Interviewer: The target is a TfoX N-terminal domain-containing protein from Hyphomicrobiales: MDADGIREVFAEIMPVRVRRMFGGHGIYDGETMFALEAGGEIYLKVDTQTESHFVAVGAAPFTYSRNGEPFAMSYWRLPDEAFDDGEALRAWTALALAAARRVVRPVRRRASPVRARLP

The starting binder is a nanobody: QVQLVESGGGVVQPGRSLRLSCAASGFTLGLWNMGWYRQAPGKQRELVASIAAFSSSTYYADSVKGRFTISRDNSKNTMYLQMNSLKPEDTAVYYCAKAESIEDPNSADVWGQGTQVTVSS

Backbone model:
């Protein structure tokens, strides 16, 4: 799906900014990435507060391969109902925006802001 | 109220074993990429082991490969680190964390408070 196709998916509910990324596109509200596109599918940002909504409808996360191993991202497939129902699209997008805004600016927990590095 | 709580740390002699536990509340642990990290005095926090969401795929730092085993029990919403053949250089505070991405270590957003592991005679 190209950037114009992505903008058209969201057109009835909000303007989105689309940026190419490895394997697909990032989908933004301003500077906040709340969704991604890969392989013609759209995936919404999910966090621990919204996970139950996506589990309830059987949505699966986007996965990628690293060194032959599958890894999931915290972006879960937009339910098919959203493509034919603007109210559903709006509701799912609201969950994604809320999750994305929480993740981009995480609240410090008990531990200091220590950054872990992966190899 | 999302929370991770580590337990099972202690003081042990070299060559002995410990099992760390990480109990999650407020979210379903198996839906997320999870990792064990450690920080020794004067050093940066480092990834020790990780387990992927929805799969049995795991990663281990070279320094612990073959000695440590990460696992998950979804029925108890708990992740484990079995640490065998402990060495003095394994001495650290061990943390569990939920990560947004295995490839971005700055993406960890839920941390436990840590449990001390001390390996000494």
């Amino acid at each position: 799906m190209d950037a114009d196709g992505i903008r058209e998916v969201f057109a009835e509910i909000m303007p989105v900014r689309v940026r190419r990324m490895f394997g697909g596109h990032g989908i933004y509200d301003g500077e906040t990435m709340f969704a991604l596109e890969a392989g013609g599918e759209i995936y919404l940002k999910v966090d621990t507060q919204t996970e139950s909504h996506f589990v309830a409808v059987g949505a699966a996360p986007f996965t990628y391969s690293r060194n032959g191993e599958p890894f999931a991202m915290s972006y879960w497939r937009l339910p098919d109902e959203a493509f034919d129902d603007g109210e559903a699209l709006r509701a799912w997008t609201a969950l994604a925006l809320a999750a994305a805004r929480r993740v981009v600016r995480p609240v410090r927990r008990r531990a200091s802001p220590v950054r872990a590095r992966l190899p | 109220q999302v929370q991770l709580v580590e337990s099972g740390g202690g003081v042990v002699q070299p060559g002995r074993s410990l099992r760390l536990s990480c109990a999650a509340s407020g979210f379903t642990l198996g839906l997320w990429n999870m990792g064990w990290y450690r920080q020794a005095p004067g050093k940066q926090r480092e990834l020790v082991a990780s387990i992927a969401a929805f799969s049995s795929s795991t990663y281990y730092a070279d320094s612990v490969k073959g000695r440590f085993t990460i696992s998950r029990d979804n029925s108890k919403n708990t992740m484990y680190l079995q640490m065998n053949s402990l060495k003095p250089e394994d001495t650290a505070v061990y943390y569990c964390a939920k990560a947004e991405s295995i490839e971005d270590p700055n993406s960890a957003d839920v941390w436990g408070q840590g449990t001390q592991v001390t390996v000494s005679s």

Where does it sit?

Designer: Its CDR1 loop lies against target Thr48, Glu51 and Trp76, while CDR2 and CDR3 meet the target's stretch from Arg66 to Ser74. Numbering is sequential along each chain, with no antibody scheme. Every structure and binding effect here is computed rather than measured.

Interviewer: Is binding enhanced in the S57K mutant?

Designer: No, it is predicted to be diminished. Ser57 in CDR2 hydrogen-bonds to target Glu69, and with lysine there is no reliable pose. Despite the attractive charge, lysine may be too long to replace that bond.

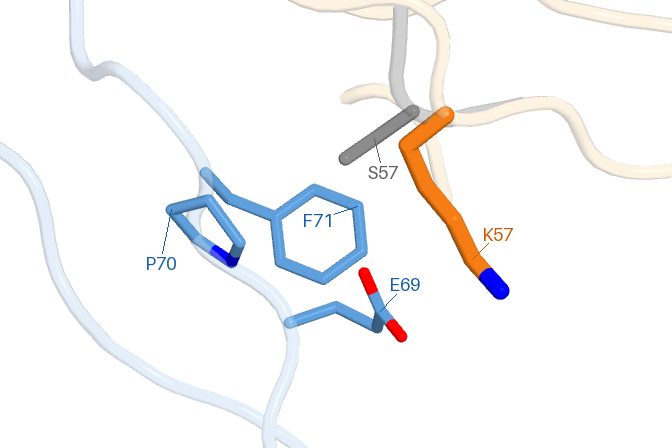
S57K near target Glu69, Pro70 and Phe71, with the old side chain gray, the new one orange and target residues blue. Here and below, any dashes link polar atoms that lie close in one sampled model; only those that persist from model to model count as bonds in the text.

Interviewer: Is E100Y harmful or helpful to the complex?

Designer: Harmful, by prediction. Glu100 in CDR3 makes a salt bridge with target Lys45 and a hydrogen bond with target Ser74. The mutant's placement is uncertain, plausibly because tyrosine removes the charge and adds bulk.

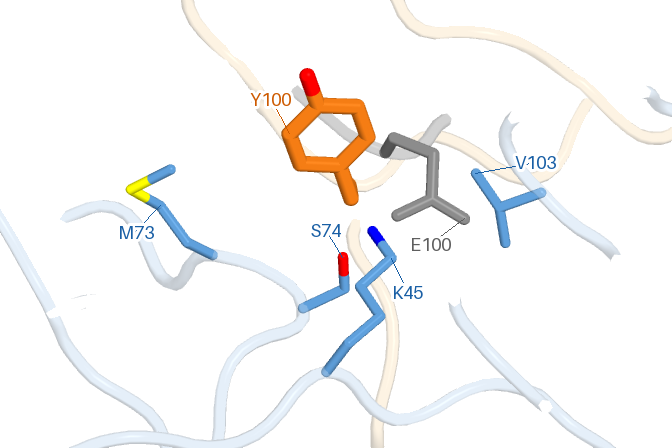
E100Y laid onto the earlier pose, near target Lys45, Met73 and Ser74.

Interviewer: Would a mutant with A52D and S57G bind more weakly than the starting design, or more strongly?

Designer: More weakly, the prediction says. Binder Ala52 rests against target Phe71, and binder Ser57 bonds to target Glu69; the mutant has no dependable pose. A charge beside the ring or the missing hydroxyl could be responsible.

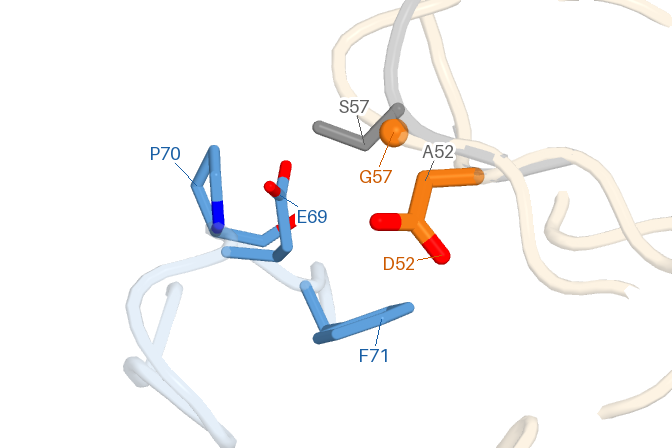
A52D and S57G laid onto the earlier pose, near target Glu69, Pro70 and Phe71.

Interviewer: Is the interaction likely to be reinforced by A53G?

Designer: Yes, greatly reinforced in the prediction, making this the best design so far. Either residue at this CDR2 position only grazes target Ala72, but the pose shifts, and binder Trp32 stops packing against target Glu51 while keeping its hydrogen bond. These contacts don't explain the gain; perhaps glycine lets the loop settle more comfortably.

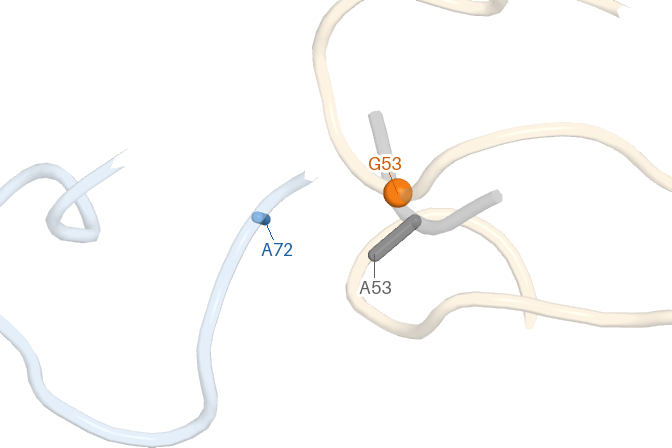
A53G beside target Ala72.

Interviewer: With A53G carried forward, can N33F plus S57K be regarded as beneficial?

Designer: No, the pair is predicted to be severely detrimental. Asn33 in CDR1 hydrogen-bonds to the backbone of target Ala72, while binder Ser57 contacts target Glu69 and Pro70. Both small polar residues become bulky and the pose is unresolved, so neither substitution takes the blame alone.

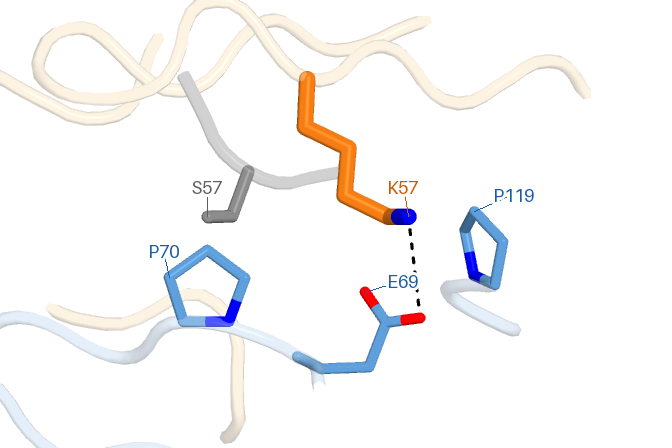
S57K near target Glu69, Pro70 and Pro119.

Interviewer: True or false: relative to the best design so far, A108K would favor binding.

Designer: False; it is expected to disfavor binding heavily. Ala108 in CDR3 has no lasting target contact and the mutant cannot be placed reliably, so contacts offer no explanation. Repulsion from target Arg108 is one possibility.

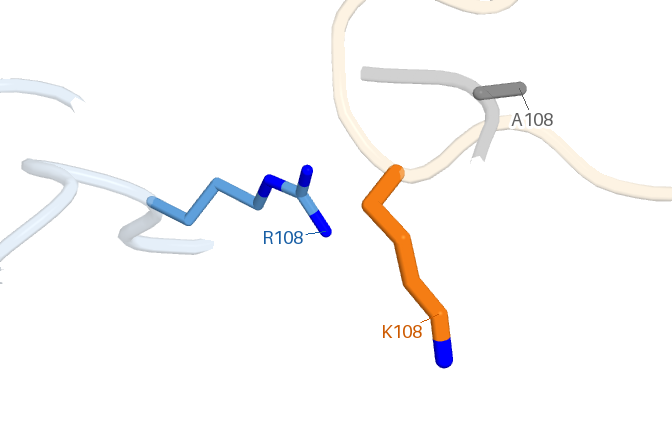
A108K laid onto the earlier pose, near target Arg108.

Interviewer: Does K98R enhance binding?

Designer: No, predicted binding is greatly diminished. Lys98 in CDR3 lies against target Thr48, whereas arginine leaves the pose in doubt. The charge is unchanged, which suggests that arginine's broader tip fits poorly.

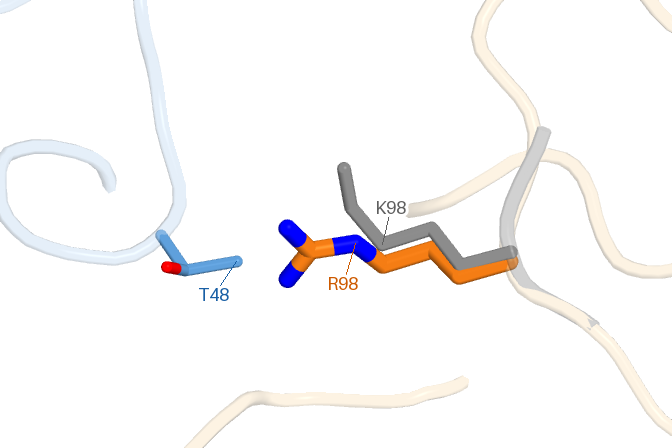
K98R laid onto the earlier pose, beside target Thr48.

Interviewer: Does N33D harm or help the complex?

Designer: It harms it badly, as modelled. Binder Asn33 bonds to the backbone of target Ala72, and aspartate yields no trustworthy pose. Aspartate is similar in size, but it is charged and cannot donate a hydrogen bond, so the neutral amide probably matters.

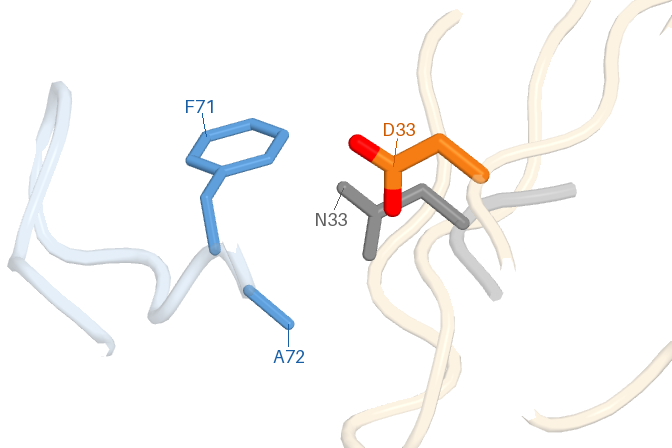
N33D near target Phe71 and Ala72.

Interviewer: Would the W32Y mutant bind more weakly than the best design so far, or more strongly?

Designer: Far more weakly, by prediction. Trp32 in CDR1 nestles among target Val46, Asp47, Thr48 and Ser74 and hydrogen-bonds to target Glu51. No clear pose emerges with tyrosine, whose single ring probably cannot reproduce both the packing and the bond.

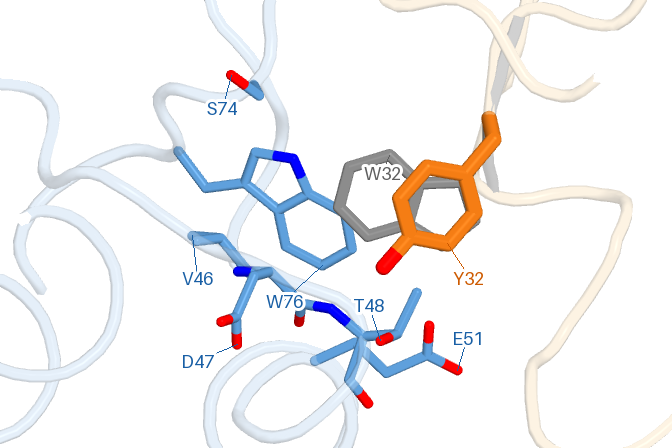
W32Y laid onto the earlier pose, among target Val46, Asp47, Thr48, Glu51, Ser74 and Trp76.

Interviewer: Is G53L likely to reinforce the interaction?

Designer: No, it is predicted to undermine it severely. Binder Gly53 just brushes target Ala72, and leucine makes the placement uncertain. With glycine outperforming both alanine and leucine, this position seems to need minimal bulk or a flexible backbone.

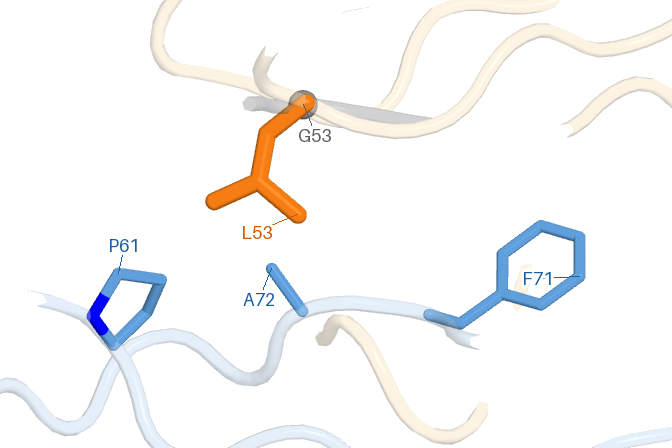
G53L laid onto the earlier pose, near target Pro61, Phe71 and Ala72.

Interviewer: Can S101F be regarded as beneficial for engaging the target?

Designer: Yes, the computed benefit is large, and this becomes the best design so far. Ser101 in CDR3 has no stable contact, whereas phenylalanine packs against target Tyr64 and Met73, good partners for a hydrophobic ring. Neighboring binder Glu100 gains a backbone hydrogen bond to target Tyr64 and packing against target Met73 and Ser74, suggesting that the ring helps seat the loop.

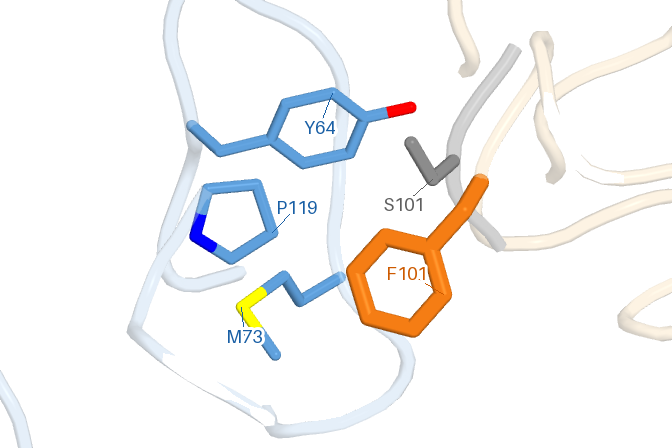
S101F near target Tyr64, Met73 and Pro119.

Interviewer: True or false: added to A53G and S101F, S56G would favor binding.

Designer: False; predicted binding is about the same, so it is not kept. Neither serine nor glycine at this CDR2 position holds a target contact. Binder Ser55 loses its hydrogen bond to the backbone of target Pro70, at no evident cost.

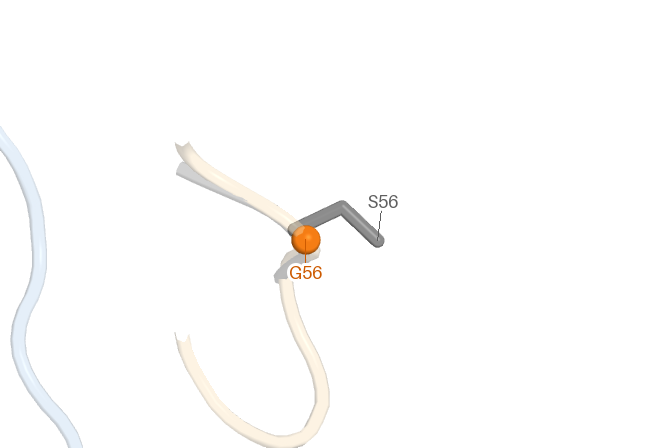
S56G, with no target residue close enough to be drawn.

Interviewer: Is binding enhanced by A52G?

Designer: No, it is essentially unaltered in the prediction, and the best design so far stands. Binder position 52 gives up most of its contact with target Phe71. Binder Ser57 may compensate, gaining packing against target Pro70 and Phe71 and a hydrogen bond to that proline's backbone.

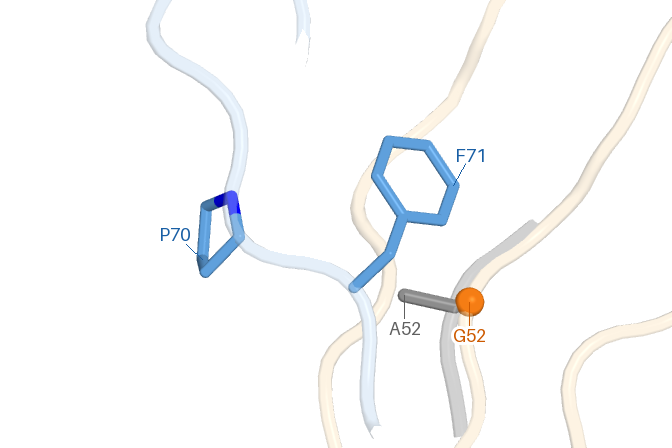
A52G near target Pro70 and Phe71.

Interviewer: Are A52G and S56G together harmful or helpful?

Designer: Helpful, by prediction, and both join the best design so far. Binder Gly52 only skims target Phe71 and binder Gly56 makes no lasting contact. Binder Ser57 again gains its contacts with target Pro70 and Phe71, and binder Ser55 keeps the bond it loses with S56G alone. Since neither substitution helps singly, they may jointly let CDR2 fit this strand better.

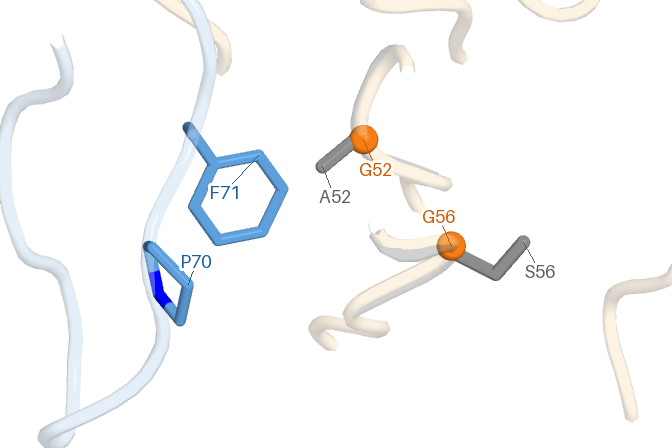
A52G and S56G near target Pro70 and Phe71.

Interviewer: Would the K98S mutant bind more weakly than that design, or more strongly?

Designer: Much more weakly, as computed. Serine loses binder Lys98's contact with target Thr48, and binder Val2 loses its hold there too, although binder Asn33 gains packing against target Ala72. Given the arginine result, lysine seems to offer a useful combination of reach and slenderness.

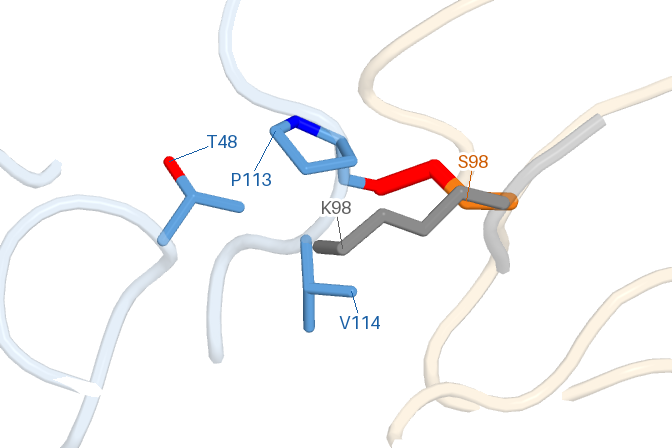
K98S near target Thr48, Pro113 and Val114.

Interviewer: Is the interaction likely to be reinforced by D104N?

Designer: No, it is predicted to stay much as it is, so the substitution is not kept. Neither residue at this CDR3 position touches the target steadily. Binder Val2 again loses contact with target Thr48, hinting that this loss alone matters little.

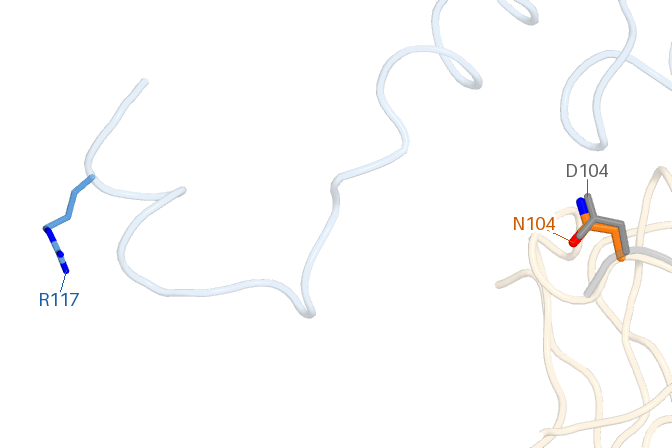
D104N near target Arg117.

Interviewer: Which design is best overall?

Designer: The one carrying A52G, A53G, S56G and S101F, which has a confidently modelled interface and is predicted to bind far better than the start: QVQLVESGGGVVQPGRSLRLSCAASGFTLGLWNMGWYRQAPGKQRELVASIGGFSGSTYYADSVKGRFTISRDNSKNTMYLQMNSLKPEDTAVYYCAKAEFIEDPNSADVWGQGTQVTVSS

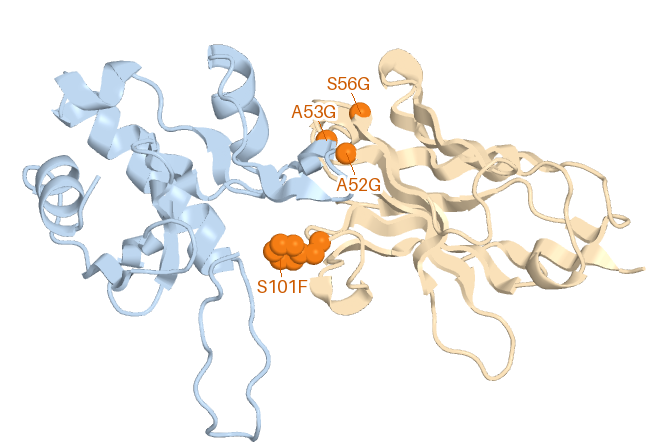
The final complex, with the target pale blue, the binder pale orange and side chains that differ from the start as orange spheres.

Interviewer: What does this target want from a binder?

Designer: The predictions favor two aromatic anchors: binder Trp32 beside target Thr48 and Glu51, and binder Phe101 against target Tyr64 and Met73. They also favor keeping the binder's Asn33 amide for the backbone of target Ala72, its long Lys98 for target Thr48, and its Glu100 for target Ser74. In CDR2, they prefer glycine at 53, glycines at 52 and 56 together, and a small hydrogen-bonding serine at 57 against target Glu69, Pro70 and Phe71.

They disfavor bulk at binder position 53, lysine at 57 or 108, tyrosine at 100 and serine at 98. Even the conservative-looking W32Y, N33D and K98R carry large predicted costs.